Student: The target is an RsaL-like HTH domain-containing protein: MARLPNERIAMNTSKSTDKSEPREIRRKLGLNQQQFWSKIGVTQSGGSRYESGRNMPRPVRELLRLVHVEQIDIQRIKREDMDVIEYLKSEESELYKTLKKSAKAKKKTG

The starting nanobody is: QVQLVESGGGLVQPGGSLRLSCAASGFTLDDFWTNWYRQVPGQGLEWVTSISDDGGTDYADSVKGRFTVSRDNPKSTVSLQMNSLKPEDTGVYYCMAFRETGDSPKHWGQGTQVTVSS

Folding the sequences together gives this model.
Amino acid sequence: MARLPNERIAMNTSKSTDKSEPREIRRKLGLNQQQFWSKIGVTQSGGSRYESGRNMPRPVRELLRLVHVEQIDIQRIKREDMDVIEYLKSEESELYKTLKKSAKAKKKTG
Amino acid sequence: QVQLVESGGGLVQPGGSLRLSCAASGFTLDDFWTNWYRQVPGQGLEWVTSISDDGGTDYADSVKGRFTVSRDNPKSTVSLQMNSLKPEDTGVYYCMAFRETGDSPKHWGQGTQVTVSS
């Protein structure tokens, strides 16, 4: 069996992604409705209605962005990690810029 | 035996063209969406284009106007016409088929190499 692709898929291909309907985001990830919506606590039937044009409440929109667009594992976010990021941005901004470049370069290696 | 196979990759100079094919064997693509992704060495997968089961298409901004995806359901194939190729298009191209509903497995191809270099 040839090597299978990594499960994570970069979603940085369009600046109109913030205008993309949830159905288009799901399709880019190759997920069915149950797979996509259950990750953010929405039923398949609720998700189907959002894909048909029903407005998403702000909490749902933000979870969809964090989980599917940014692909952040929200269950692993910790306050201390956010505190370090805030510290770097405010007290060590040049180091933060350097670390961002390094993190981007590591994505290139895989 | 169910499989999805890409073909048509190769080496081409900048500005050239290639046509990739994604052929289903052991199943039909009639009700399947097909996505194309690419992977540049040392990077993750990047979404390139999608074609729906009814023929609707969408493209990443980086390939719009240069790439065209199409489907031929009788032949159970999806094709990706790539024109005006750039070195940045270099990578392994994968097709993947899925259904929007039901308990349906994803079918991944093995990948085909595209290299754009002088």

Tutor: Every structure and change in binding we discuss is computed, not measured.

Student: True or false: the S50R/F98L mutant is predicted to outperform the starting design, our baseline.

Tutor: False, it is expected to underperform. The binder's Phe98 rests against target Arg27 and Gly30, while its Ser50 grazes Arg27. The mutant cannot be placed reliably. Losing the aromatic ring or bringing a positive charge near Arg27 could be responsible.

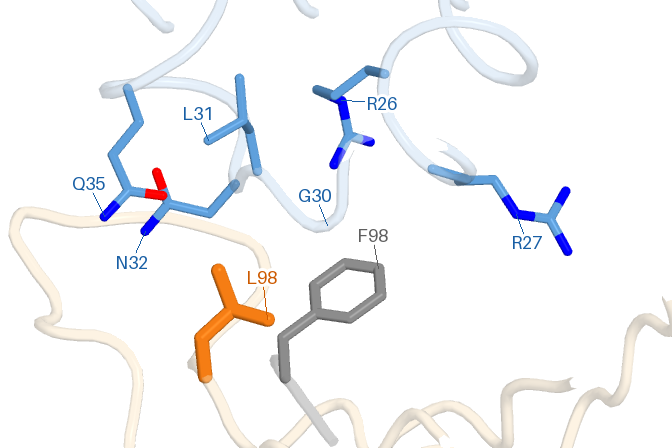
F98L near target Arg27 and Gly30, with the old side chain gray, the new one orange and target residues blue. The close-ups each come from a single predicted structure, whose polar contacts are dashed; only those that persist from model to model count as bonds in the text.

Student: Is predicted binding improved by F98E/G102L?

Tutor: It appears not; it worsens. A charge replaces the Phe98 ring, and a bulky residue replaces Gly102, whose backbone hydrogen-bonds to target Asn32. Either could hurt, but the new contacts are uncertain.

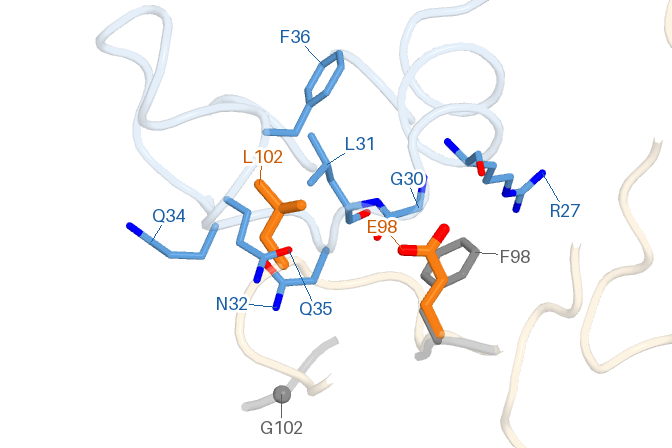
F98E/G102L laid onto the earlier pose, near target Arg27, Gly30 and Asn32.

Student: What is the net effect of W33Y/E100R/T101G?

Tutor: A predicted loss in binding. The binder's Trp33 lies against target Arg27, its Glu100 forms salt bridges with Arg26 and Arg27, and its Thr101 skims Asn32. No dependable pose emerges afterward. An arginine facing two arginines suggests repulsion, though that edit is not isolated.

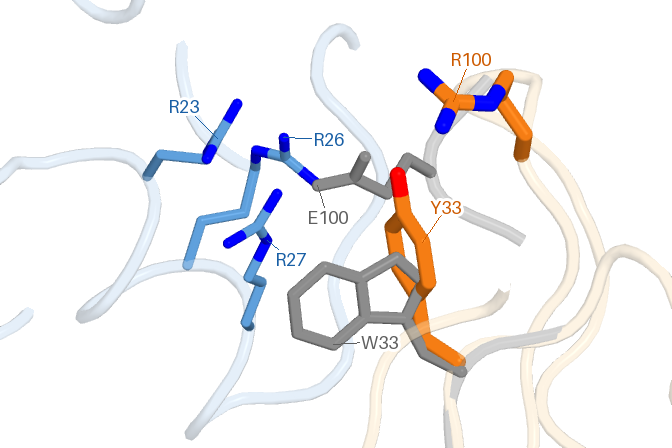
E100R and W33Y laid onto the earlier pose, near target Arg23, Arg26 and Arg27.

Student: Is N35Y expected to keep, gain or lose binding?

Tutor: Likely to lose it. The binder's Asn35 hydrogen-bonds to the backbone of target Arg27. Tyrosine is probably too large to reproduce that close contact, although the mutant's placement is unresolved.

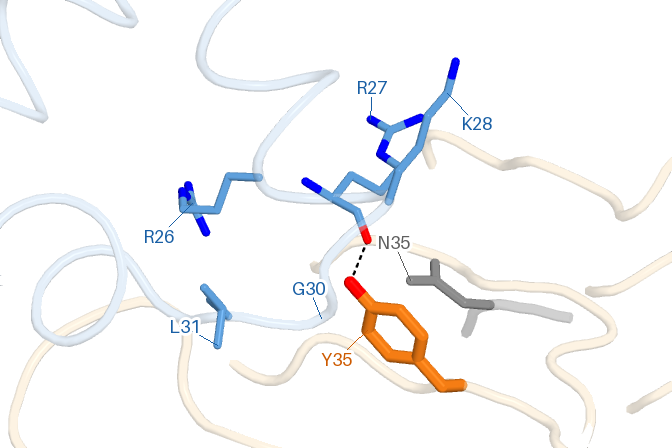
N35Y near target Arg27, Lys28 and Gly30.

Student: True or false: E100Y would beat the baseline in predicted binding.

Tutor: False, it would fall short. Tyrosine lacks the negative charge that pairs Glu100 with target Arg26 and Arg27, and no trustworthy pose shows anything replacing those salt bridges.

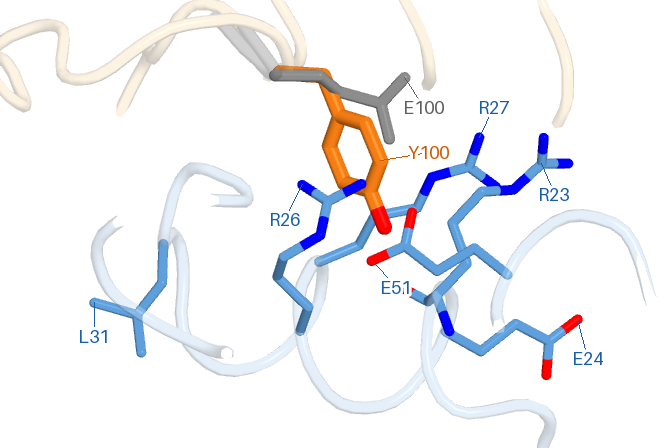
E100Y laid onto the earlier pose, near target Arg26 and Arg27.

Student: Does F98A/R99D improve the binder?

Tutor: Apparently not; modelled binding weakens, and the arrangement becomes uncertain. Alanine removes the ring covering target Arg27 and Gly30, while aspartate reverses the charge of binder Arg99, which only brushes target Asn32. Their effects cannot be separated.

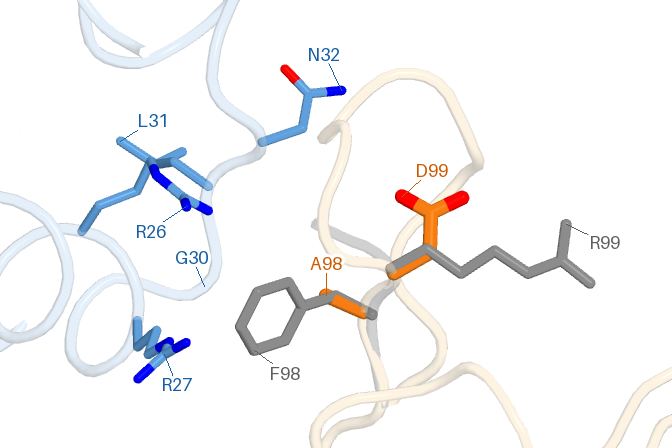
F98A/R99D laid onto the earlier pose, near target Arg27, Gly30 and Asn32.

Student: What is the net effect of altering the baseline with D58N/T101K?

Tutor: A predicted gain, so this becomes the baseline. The binder's Asp58 sits near target Glu24, acid beside acid; neutral Asn58 lightly touches Glu24 and Lys28. The binder's Lys101 grazes target Asn32, as threonine does, and also Gln33. Relief of repulsion is plausible, but either edit could contribute.

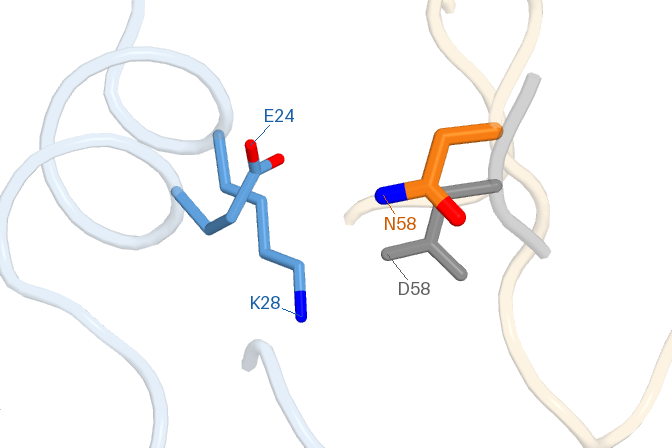
D58N near target Glu24 and Lys28.

Student: Should I expect R99H to keep, gain or lose binding?

Tutor: A loss is predicted. Arginine and histidine both make only glancing contact with target Asn32, so the contacts do not explain it.

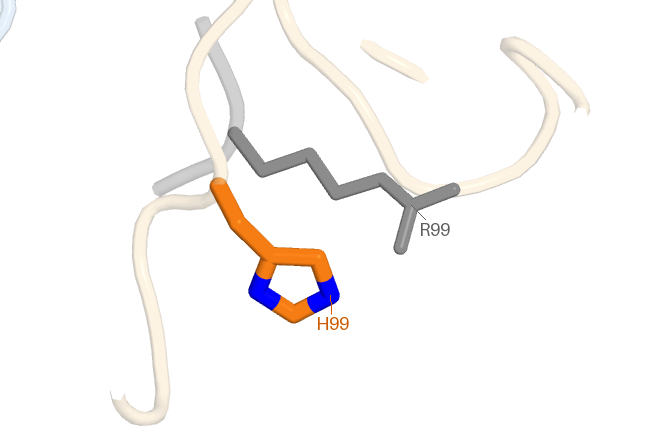
R99H, with no target residue close enough to draw.

Student: True or false: E100Y, made on the present baseline, is predicted to outperform it.

Tutor: False, it is expected to bind far worse. Here Glu100 has its salt bridges to target Arg26 and Arg27, plus a backbone-to-backbone hydrogen bond with Gln33. The mutant again has no reliable placement, suggesting that an aromatic ring cannot substitute for the charge.

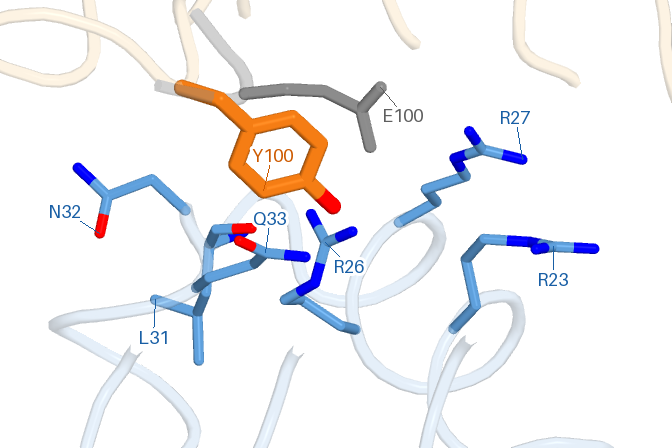
E100Y laid onto the earlier pose, near target Arg26, Arg27 and Gln33.

Student: Is the binder improved by F32Y?

Tutor: It appears not; predicted binding is about the same. Neither ring touches the target consistently, so the added hydroxyl presumably has little to offer. The baseline keeps Phe32.

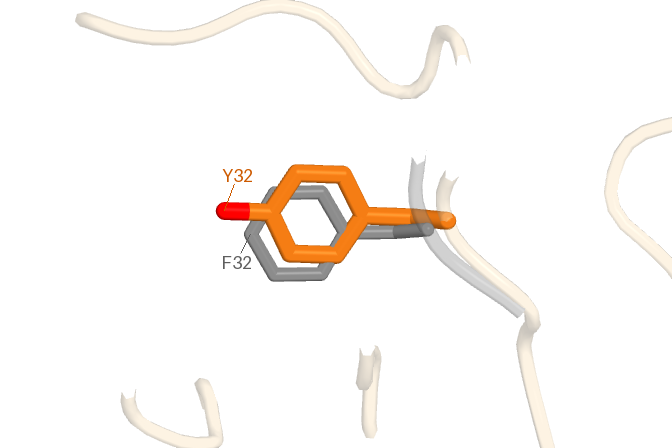
F32Y, with no target residue near enough to show.

Student: What does M96F/E100Q/G102S do to binding overall?

Tutor: It brings a large predicted loss. In the baseline, Met96 lies against target Gly30, Glu100 pairs with the two target arginines, and the Gly102 backbone bonds to target Asn32. The mutant's contacts are unclear; added bulk, lost charge and reduced backbone freedom are all candidates.

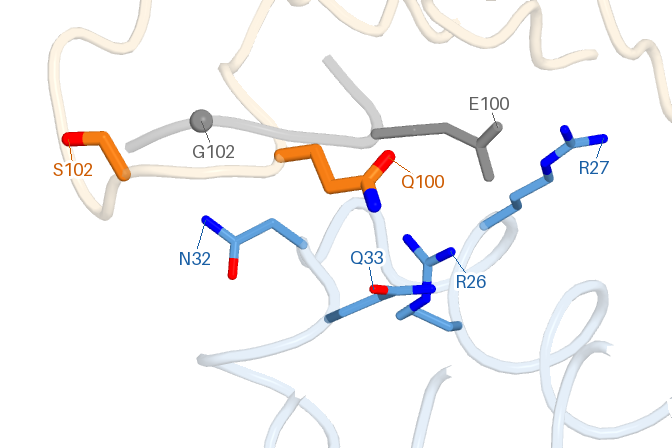
E100Q and G102S near target Arg26, Arg27, Asn32 and Gln33.

Student: Is F98M/K101R/S104G likely to keep, gain or lose binding?

Tutor: It is predicted to lose a great deal. The binder's Phe98 covers target Arg27, Gly30 and Leu31, whereas its Lys101 only skims Asn32 and Gln33, and its Ser104 skims Gln35. The lost ring is a natural suspect, but with combined edits and no credible pose, that remains a guess.

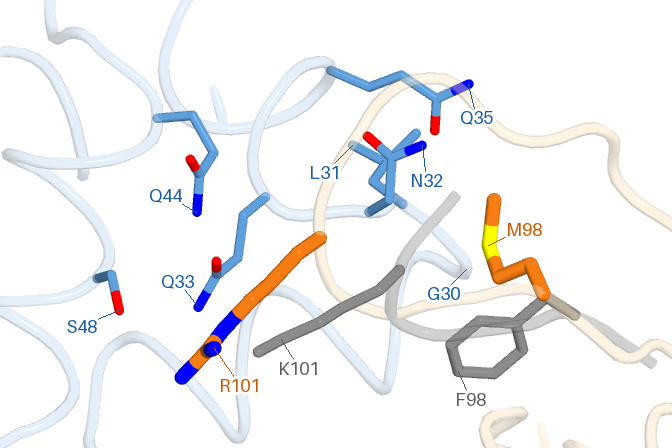
F98M and K101R near target Gly30, Leu31, Asn32 and Gln33.

Student: True or false: W33F would surpass the baseline in modelled binding.

Tutor: True, and it is carried forward. Phenylalanine lies against target Arg27 just as tryptophan does. New packing appears elsewhere: binder Phe98, Glu100 and Lys101 meet target Asn32, Arg26 and Gln33, respectively. The smaller ring in CDR1 may let the CDR3 loop settle closer.

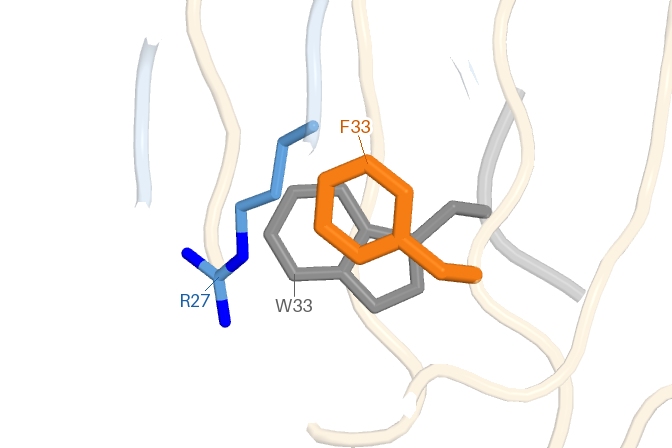
W33F beside target Arg27.

Student: Does F33T/F98M make a better binder?

Tutor: It appears not; predicted binding drops sharply. Thr33 scarcely reaches target Arg27, while Met98 retains phenylalanine's contacts with target Gly30, Leu31 and Asn32. Binder Glu100, Lys101 and Trp108 also lose their packing against target Arg26, Gln33 and Leu4. An aromatic face suits arginine's flat, charged end, so losing Phe33 may matter, though F98M could share the blame.

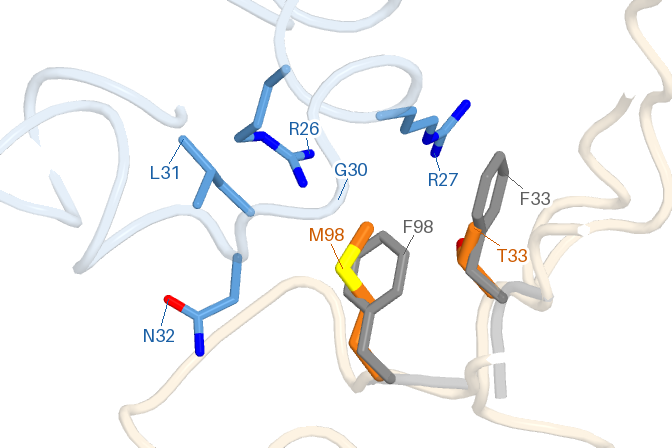
F33T/F98M near target Arg27, Gly30, Leu31 and Asn32.

Student: What is the net effect of R99Q/D103P/K106S?

Tutor: A computed gain in binding, making this the baseline. Gln99 brushes target Asn32 as arginine does, and Pro103 now grazes it too, where aspartate has no lasting contact. Ser106 gives up lysine's hydrogen bond to the target's Gly30 backbone and just reaches Arg3. Elsewhere, binder Gln43 gains contact with target Lys108. Proline may stiffen the loop, or shedding positive side chains may suit this basic surface, but no edit can be singled out.

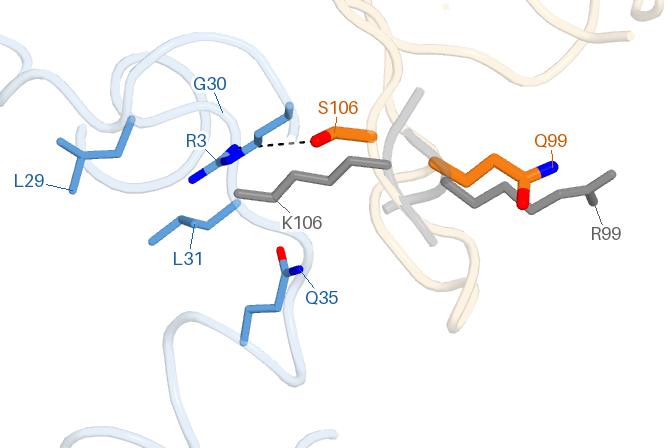
K106S and R99Q near target Arg3, Gly30 and Gln35.

Student: Is N35H expected to keep, gain or lose binding?

Tutor: Expected to lose it, by a wide margin. The binder's Asn35 bonds to the backbone of target Arg27, and with histidine the complex is poorly defined. As with tyrosine, a ring probably fits badly where a small amide serves.

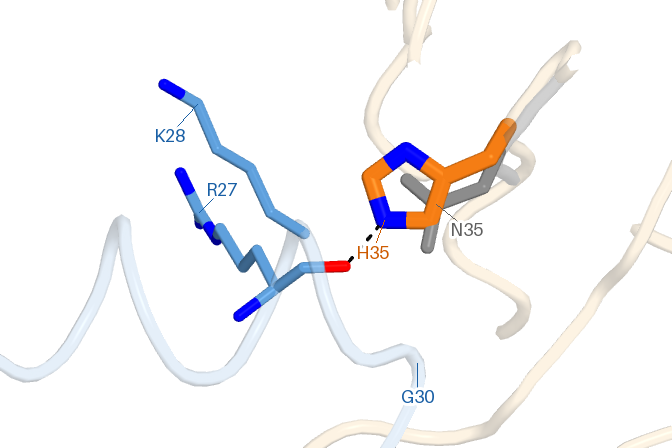
N35H near target Arg27, Lys28 and Gly30.

Student: Which design comes out best overall?

Tutor: The one carrying W33F/D58N/R99Q/T101K/D103P/K106S. It is predicted to bind far better than the start, with moderate confidence in its modelled interface.

Its sequence is: QVQLVESGGGLVQPGGSLRLSCAASGFTLDDFFTNWYRQVPGQGLEWVTSISDDGGTNYADSVKGRFTVSRDNPKSTVSLQMNSLKPEDTGVYYCMAFQEKGPSPSHWGQGTQVTVSS

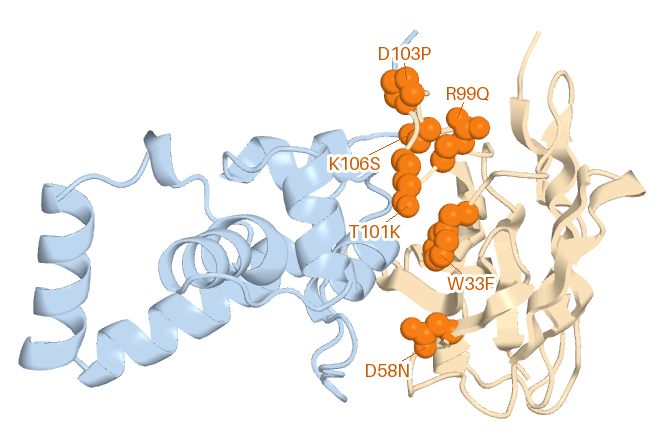
The whole final complex, with the target pale blue, the binder pale orange and side chains differing from the start as orange spheres.

Student: What does this target want from a binder?

Tutor: The predictions favor a close fit to the target's stretch from Arg26 to Gln33. On the binder, that means an acid at 100 for the two arginines, a small amide at 35 for the Arg27 backbone, and an aromatic ring at 33, preferably phenylalanine over tryptophan. Phe98 and Gly102 also look worth keeping, though they are only ever replaced alongside other edits.

The framework contributes too, at positions these mutants leave untested. Binder Tyr37 and Leu45 touch target Ile9 and hydrogen-bond to the target's backbone, while Trp47 meets target Lys28 and Trp108 meets Leu4.

The predictions also favor neutral Asn58 together with Lys101, and Gln99, Pro103 and Ser106 as a set. They argue against rings at 35, histidine at 99, removing the negative charge at 100, and combinations that strip the aromatic rings from 33 or 98.